Mutations in a minibinder against a Halobacteriales protein

The target was the halobacterial output domain-containing protein from Halobacteriales.

Target sequence: MRRRVTDGGNSVDPTDRTAVRDHLERFSGSGTVTETDDGTLRADFSGRTHVAVAPDGTLDTGMPLHSFAGTPERLVFDHDSGELRAELDGESVYVFRRP

Starting minibinder sequence: GKEKVLYFNSIFPPKVDEARFKIEGNKAYLYSKLKGKEGRLEIKDADFLSGYKEDKVIIEPNMLRIKATNKNGKKAEIFIEKKDDQSRLRFREQ

All structures and binding effects here were predicted rather than measured, and they may be mistaken.

Mutant 1. For the L41F/E42Q variant of the starting design, the first parent, predicted affinity declined. Both positions lay in binder strand 5. Q42 kept the glutamate's hydrogen bonds with target S67, while F41 still lay against target H66 and F68 and also reached Y94. The contacts did not explain the decline, and neither mutation could be blamed alone. The pair was dropped.

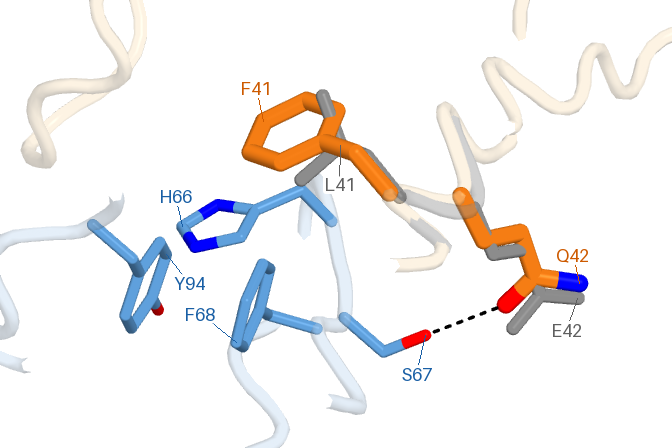
L41F/E42Q beside target H66, S67, F68 and Y94, with old side chains in gray, new ones in orange and target residues in blue. These views use one predicted model apiece and draw its polar contacts as dashes; the description keeps to bonds found in a majority of the models.

Mutant 2. When K37Y was introduced into the parent, modelled binding declined sharply. The lysine, in strand 5, had rested against target L88, and the tyrosine did the same, while binder F12 picked up a contact with target F68. A rigid ring may fit here less well than a flexible, charged chain, but nothing in the contacts accounted for so large a loss. K37 stayed.

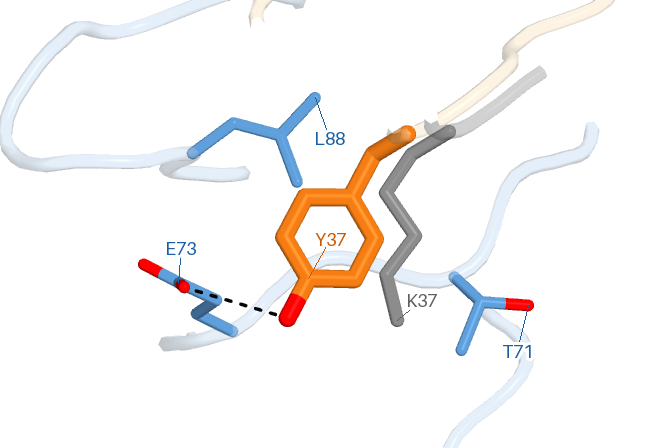
K37Y with target T71, E73 and L88.

Mutant 3. With the binder carrying S10N, predicted affinity held about steady. This strand 2 serine had hydrogen-bonded to target H66 and leaned on Y94. Asparagine touched both but directed its hydrogen bonds to target Y94 and the V95 backbone. Binder N9 lost contact with target M63, as did binder L41 with target F68. Gains and losses seemed to cancel, and the parent was retained.

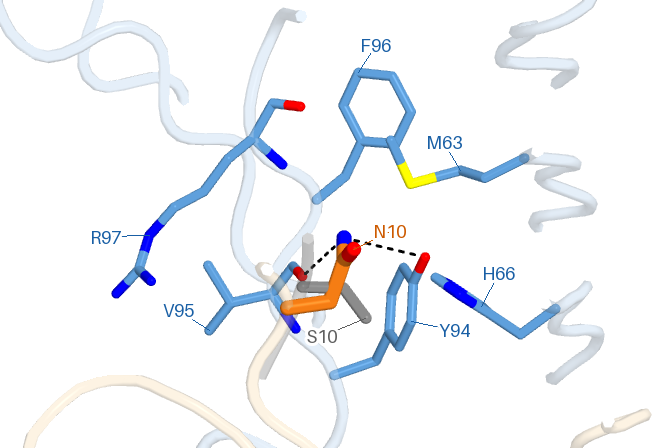
S10N among target M63, H66, Y94 and V95.

Mutant 4. Next came I11K, which diminished computed binding. In strand 2, I11 had made a backbone hydrogen bond with target V95 and laid its side chain against V95 and R97. Lysine still touched V95 and formed a salt bridge with target E83, but the backbone bond and the R97 contact disappeared, and binder P13 came away from target S92. The new charge pair apparently could not make up for weaker strand pairing, and it was not kept.

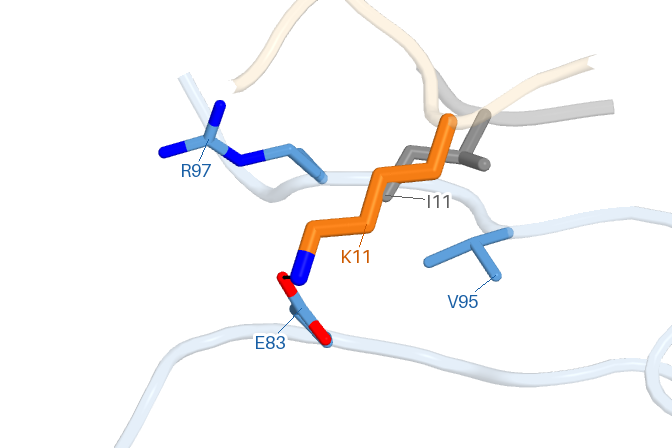
I11K with target E83, V95 and R97.

Mutant 5. Predicted affinity following I11F turned out lower. The ring lay against target V95, and binder F12 gained contact with target F68, but position 11 again lost its backbone bond to V95 and its contact with target R97. Since lysine and phenylalanine shared this defect, shape seemed a likelier cause than charge: a longer side chain may pull the strand out of position. The parent kept I11.

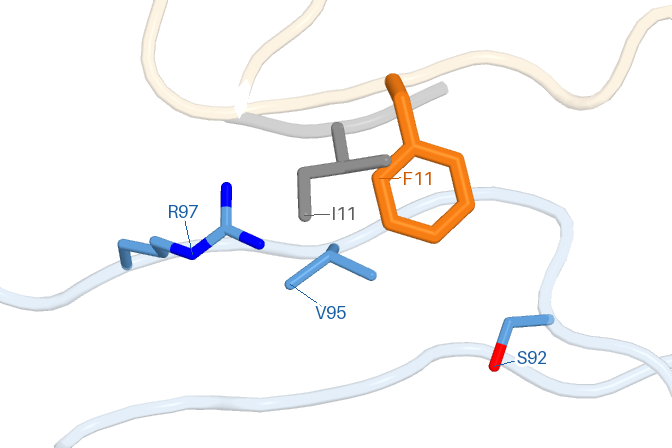
I11F with target S92, V95 and R97.

Mutant 6. For the S10Q variant, modelled affinity fell. Glutamine spread across target H66, Y94, V95 and F96 and hydrogen-bonded to the R97 backbone. It gave up the serine's bond to H66, however, and binder N9 lost target M63. Asparagine had suffered those same losses without a net penalty, so the extra length of glutamine may have been the difficulty. The mutation was discarded.

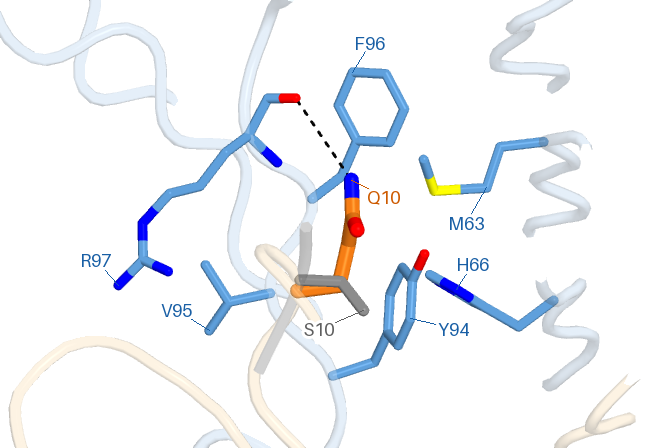
S10Q among target H66, Y94, V95, F96 and R97.

Mutant 7. When V5E/S10G went into the parent, predicted binding weakened. Position 5, in strand 1, had no lasting target contact as either residue. G10 made a backbone hydrogen bond with target V95 but lost the serine's interactions with H66 and Y94, and binder P13 lost target S92. Both mutations introduced residues less inclined to form strands, so either could have contributed. Neither was carried forward.

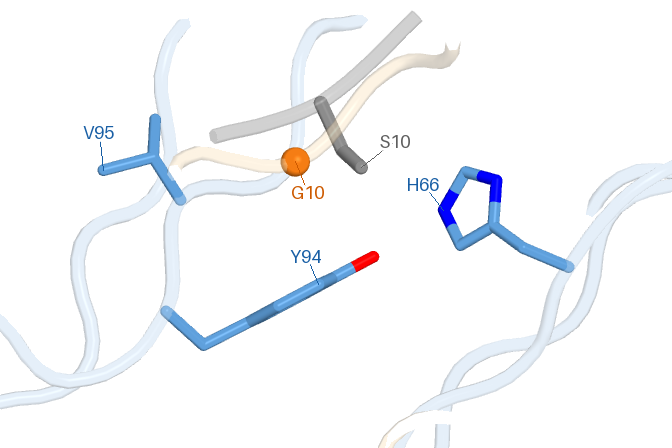
S10G with target H66, Y94 and V95.

Mutant 8. With I11T/P13N on the binder, its expected affinity rose. T11, beta-branched like isoleucine, preserved the backbone bond and packing with target V95 and added a hydrogen bond to R97. In the loop after strand 2, P13 had simply rested against target S92 and V93, whereas N13 hydrogen-bonded to the S92 backbone and paired its own backbone with V93. Binder F12 also gained target F68. Proline has no backbone NH, so replacing it plausibly extended the strand pairing, although neither mutation was tested alone. This double mutant became the parent.

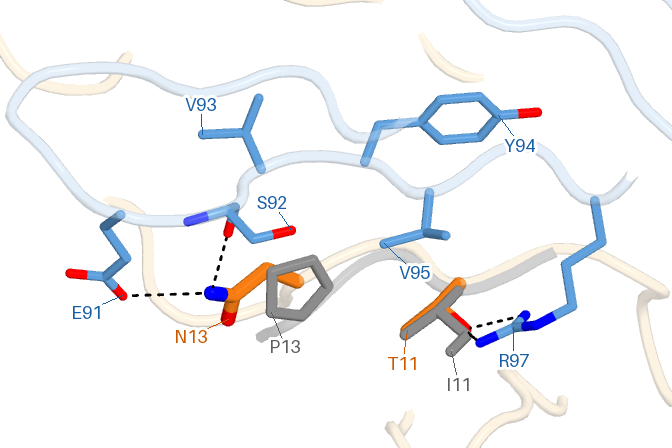
I11T/P13N alongside target S92, V93, V95 and R97.

Mutant 9. Y29I was examined on the new parent, and computed binding was essentially unaffected. Neither residue at this strand 4 position made sustained contact with the target. Elsewhere, binder S10 gained a hydrogen bond to target Y94 and binder E42 lost its side-chain bond to target S67, shifts that may have offset each other. Y29 stayed.

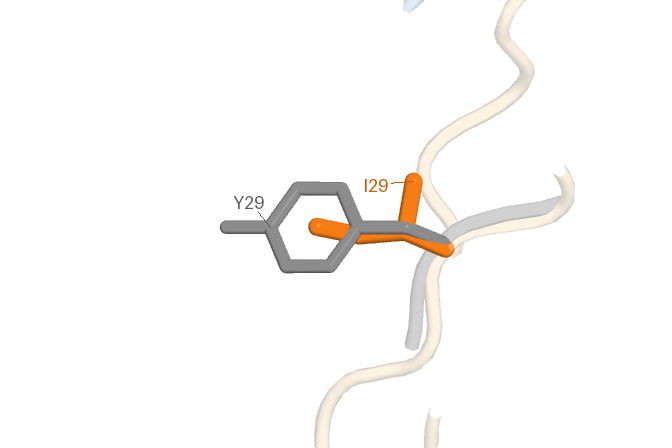
Y29I, with no target residue near enough to be drawn.

Mutant 10. Modelled affinity following F12Y came out much lower. The strand 2 phenylalanine had sat against target F68, but tyrosine lost that contact and only grazed V93. Binder F8 also came off target L65, and binder D85 ended up near the like charge of target E83. The added hydroxyl was probably hard to accommodate in a hydrophobic spot, displacing the ring and disturbing the wider interface. F12 was retained.

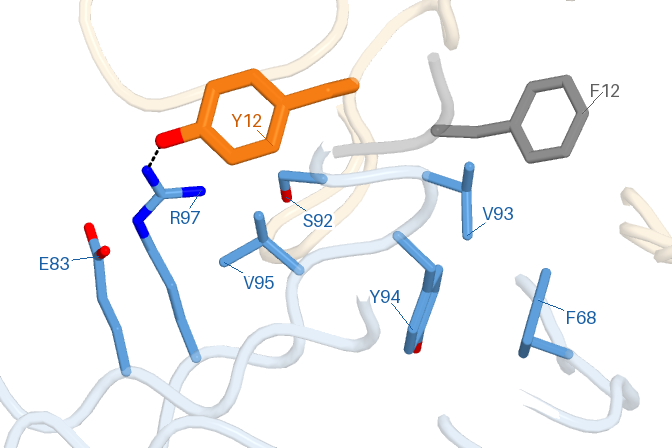
F12Y with target F68, E83, V93 and Y94.

Mutant 11. For the D45L variant, predicted affinity dropped. This loop aspartate had only brushed target P64, and leucine made similarly faint contact with L65, so the interface offered little explanation. Aspartate often suits turns and exposed loops better than leucine does, which could have mattered here. The parent was unchanged.

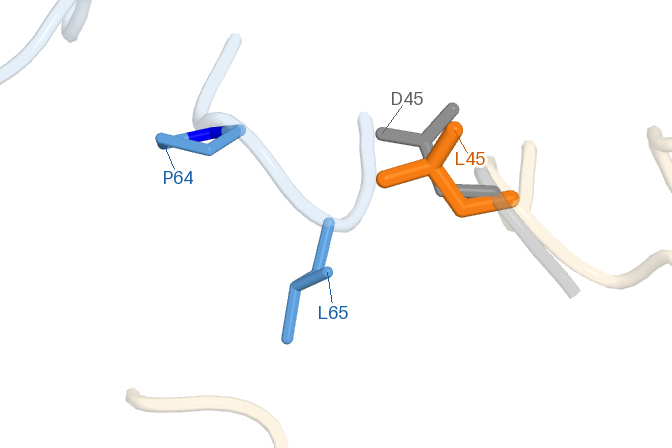
D45L near target P64 and L65.

Mutant 12. When T11S was introduced, computed binding held roughly steady. Serine kept the backbone hydrogen bond with target V95 while losing the threonine's packing against V95 and its bond to R97. Together with the lysine and phenylalanine results, this suggested that backbone pairing mattered more at position 11 than side-chain contacts did. With no clear gain, the parent kept T11.

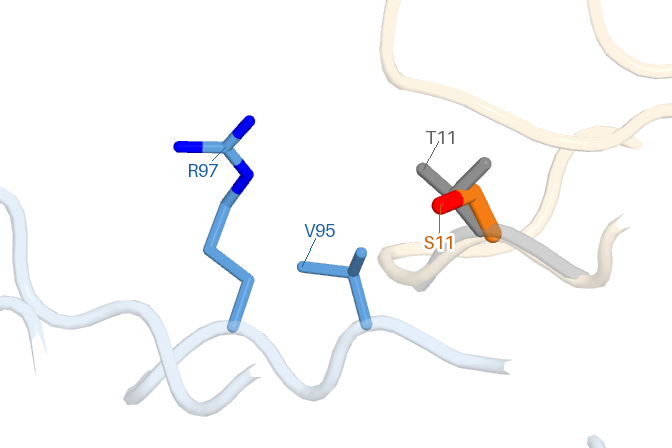
T11S with target V95 and R97.

Mutant 13. Once the binder carried L34Y, its predicted affinity rose. In the parent, this strand 4 leucine had contacted target L88 alone. Tyrosine kept that contact and extended to target E91 and V93. The larger ring presumably covered more of this partly hydrophobic patch, with a polar tip compatible with the nearby glutamate. L34Y joined I11T/P13N in the parent.

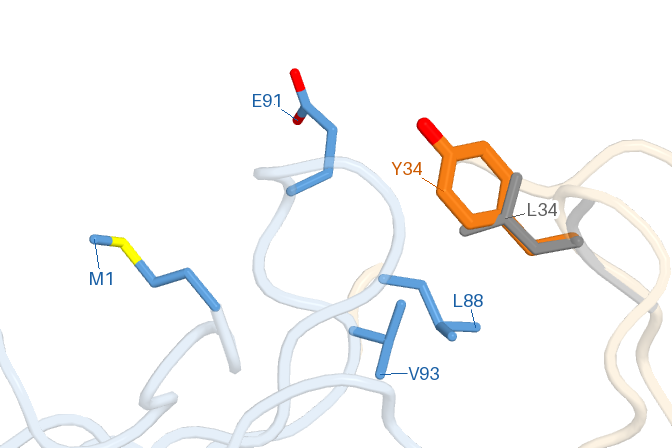
L34Y with target M1, L88, E91 and V93.

Mutant 14. K35Q was then examined, and it diminished modelled binding. The lysine, in the loop following strand 4, had lain along target D89 and formed a salt bridge with it. Neutral glutamine made only glancing contact with that aspartate. Loss of the charge pair was the likely cause, and K35 stayed.

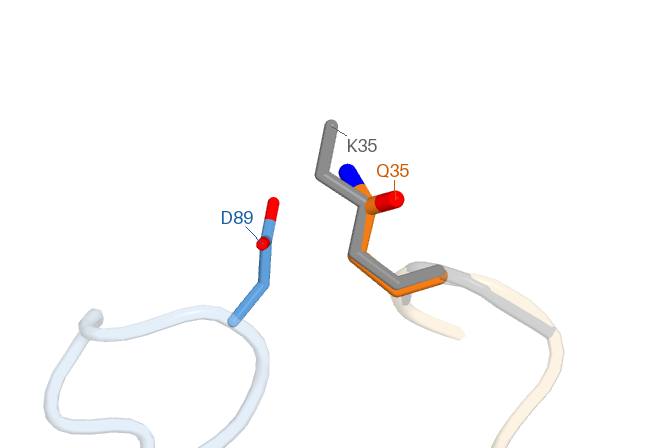
K35Q beside target D89.

Mutant 15. Expected affinity following N13H/R40L turned out lower. H13 retained the backbone bond and packing with target V93 but lost the asparagine's hydrogen bond to the S92 backbone. In strand 5, L40 kept the arginine's backbone bond with target A69, and neighboring binder L41 gained target F68. The missing S92 bond was one possible cause, but its effect could not be separated from that of removing the arginine's charge. The pair was dropped.

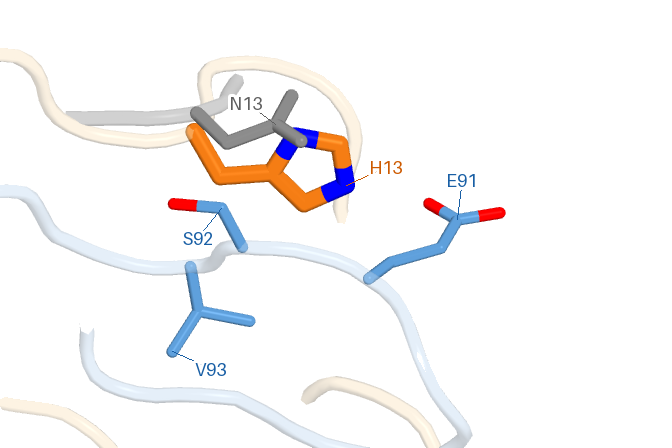
N13H with target E91, S92 and V93.

Mutant 16. For the L89F variant, computed affinity stayed about the same. Binder position 89 lay in strand 9 and had no persistent contact with the target before or after. Exchanging one hydrophobic residue for another seemed to be tolerated there, but it offered no advantage and was not adopted.

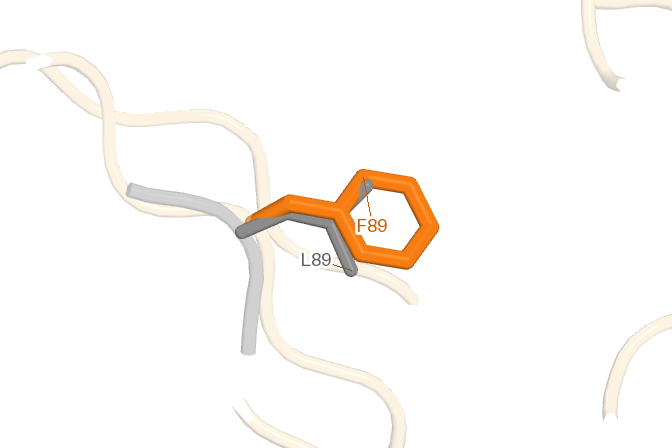
Binder L89F, with no target residue close enough to show.

Mutant 17. When K35M was put into the parent, predicted binding fell steeply. Methionine, similar to lysine in length, still lay against target D89 but could not form the salt bridge. As with glutamine, this pointed to the positive charge as the important feature, although the contacts did not show why the penalty was larger. The lysine was again retained.

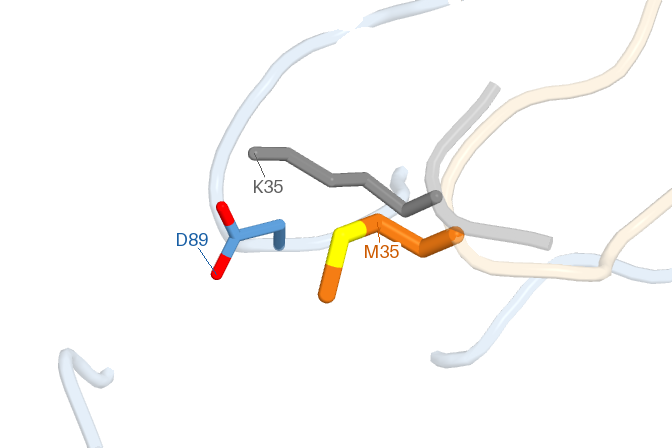
K35M beside target D89.

Mutant 18. With E38D on the binder, modelled affinity was about unchanged. Both acidic residues at this strand 5 position only skimmed target A69, G70 and T71. Shortening a peripheral side chain while preserving its charge apparently mattered little, and E38 stayed.

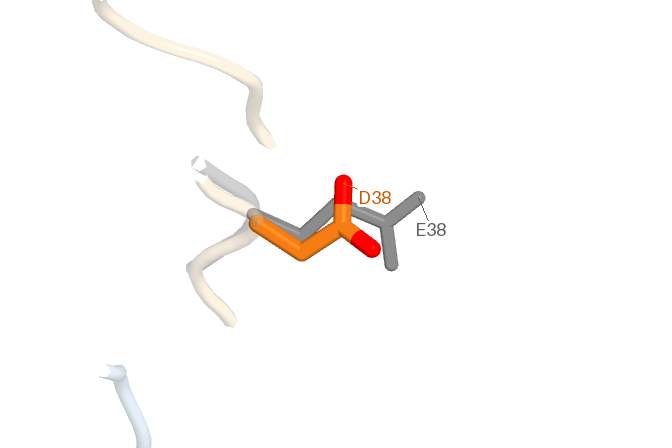
E38D, with no target residue near enough to be drawn.

The best design overall was mutant 13, which carried I11T/P13N/L34Y and was predicted to bind far better than the starting design, with a confidently modelled interface.

Final sequence: GKEKVLYFNSTFNPKVDEARFKIEGNKAYLYSKYKGKEGRLEIKDADFLSGYKEDKVIIEPNMLRIKATNKNGKKAEIFIEKKDDQSRLRFREQ

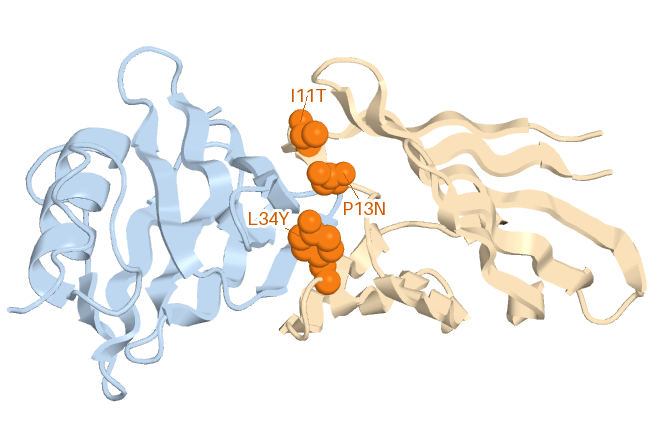
The whole final complex, with the target in pale blue, the binder in pale orange and side chains that differ from the start as orange spheres.

For this target, the predictions favored a binder that paired its backbone with the target's strands. Binder T11 and N13 paired with target V95 and V93, while binder R40, E42 and K44 paired with target A69, S67 and L65. Position 11 suited a compact or beta-branched residue that preserved this pairing, with threonine and serine about equal. Position 10 suited a small polar residue, serine or asparagine, near target H66 and Y94. Asparagine was the favored residue at 13, where it also reached the target S92 backbone, though that evidence came only from double mutants.

Around that framework, the models preferred phenylalanine at binder position 12 against target F68, tyrosine at 34 across target L88, E91 and V93, a positively charged lysine at 35 opposite target D89, and lysine over tyrosine at 37 beside target L88.

The predictions argued most strongly against tyrosine at binder positions 12 or 37 and methionine at 35. They also disfavored glutamine at 10 or 35, lysine or phenylalanine at 11, and leucine at 45. Added contacts alone were a poor guide to predicted affinity: the favored designs gained theirs while keeping the backbone pairing, the aromatic contact at target F68 and the salt bridge to target D89.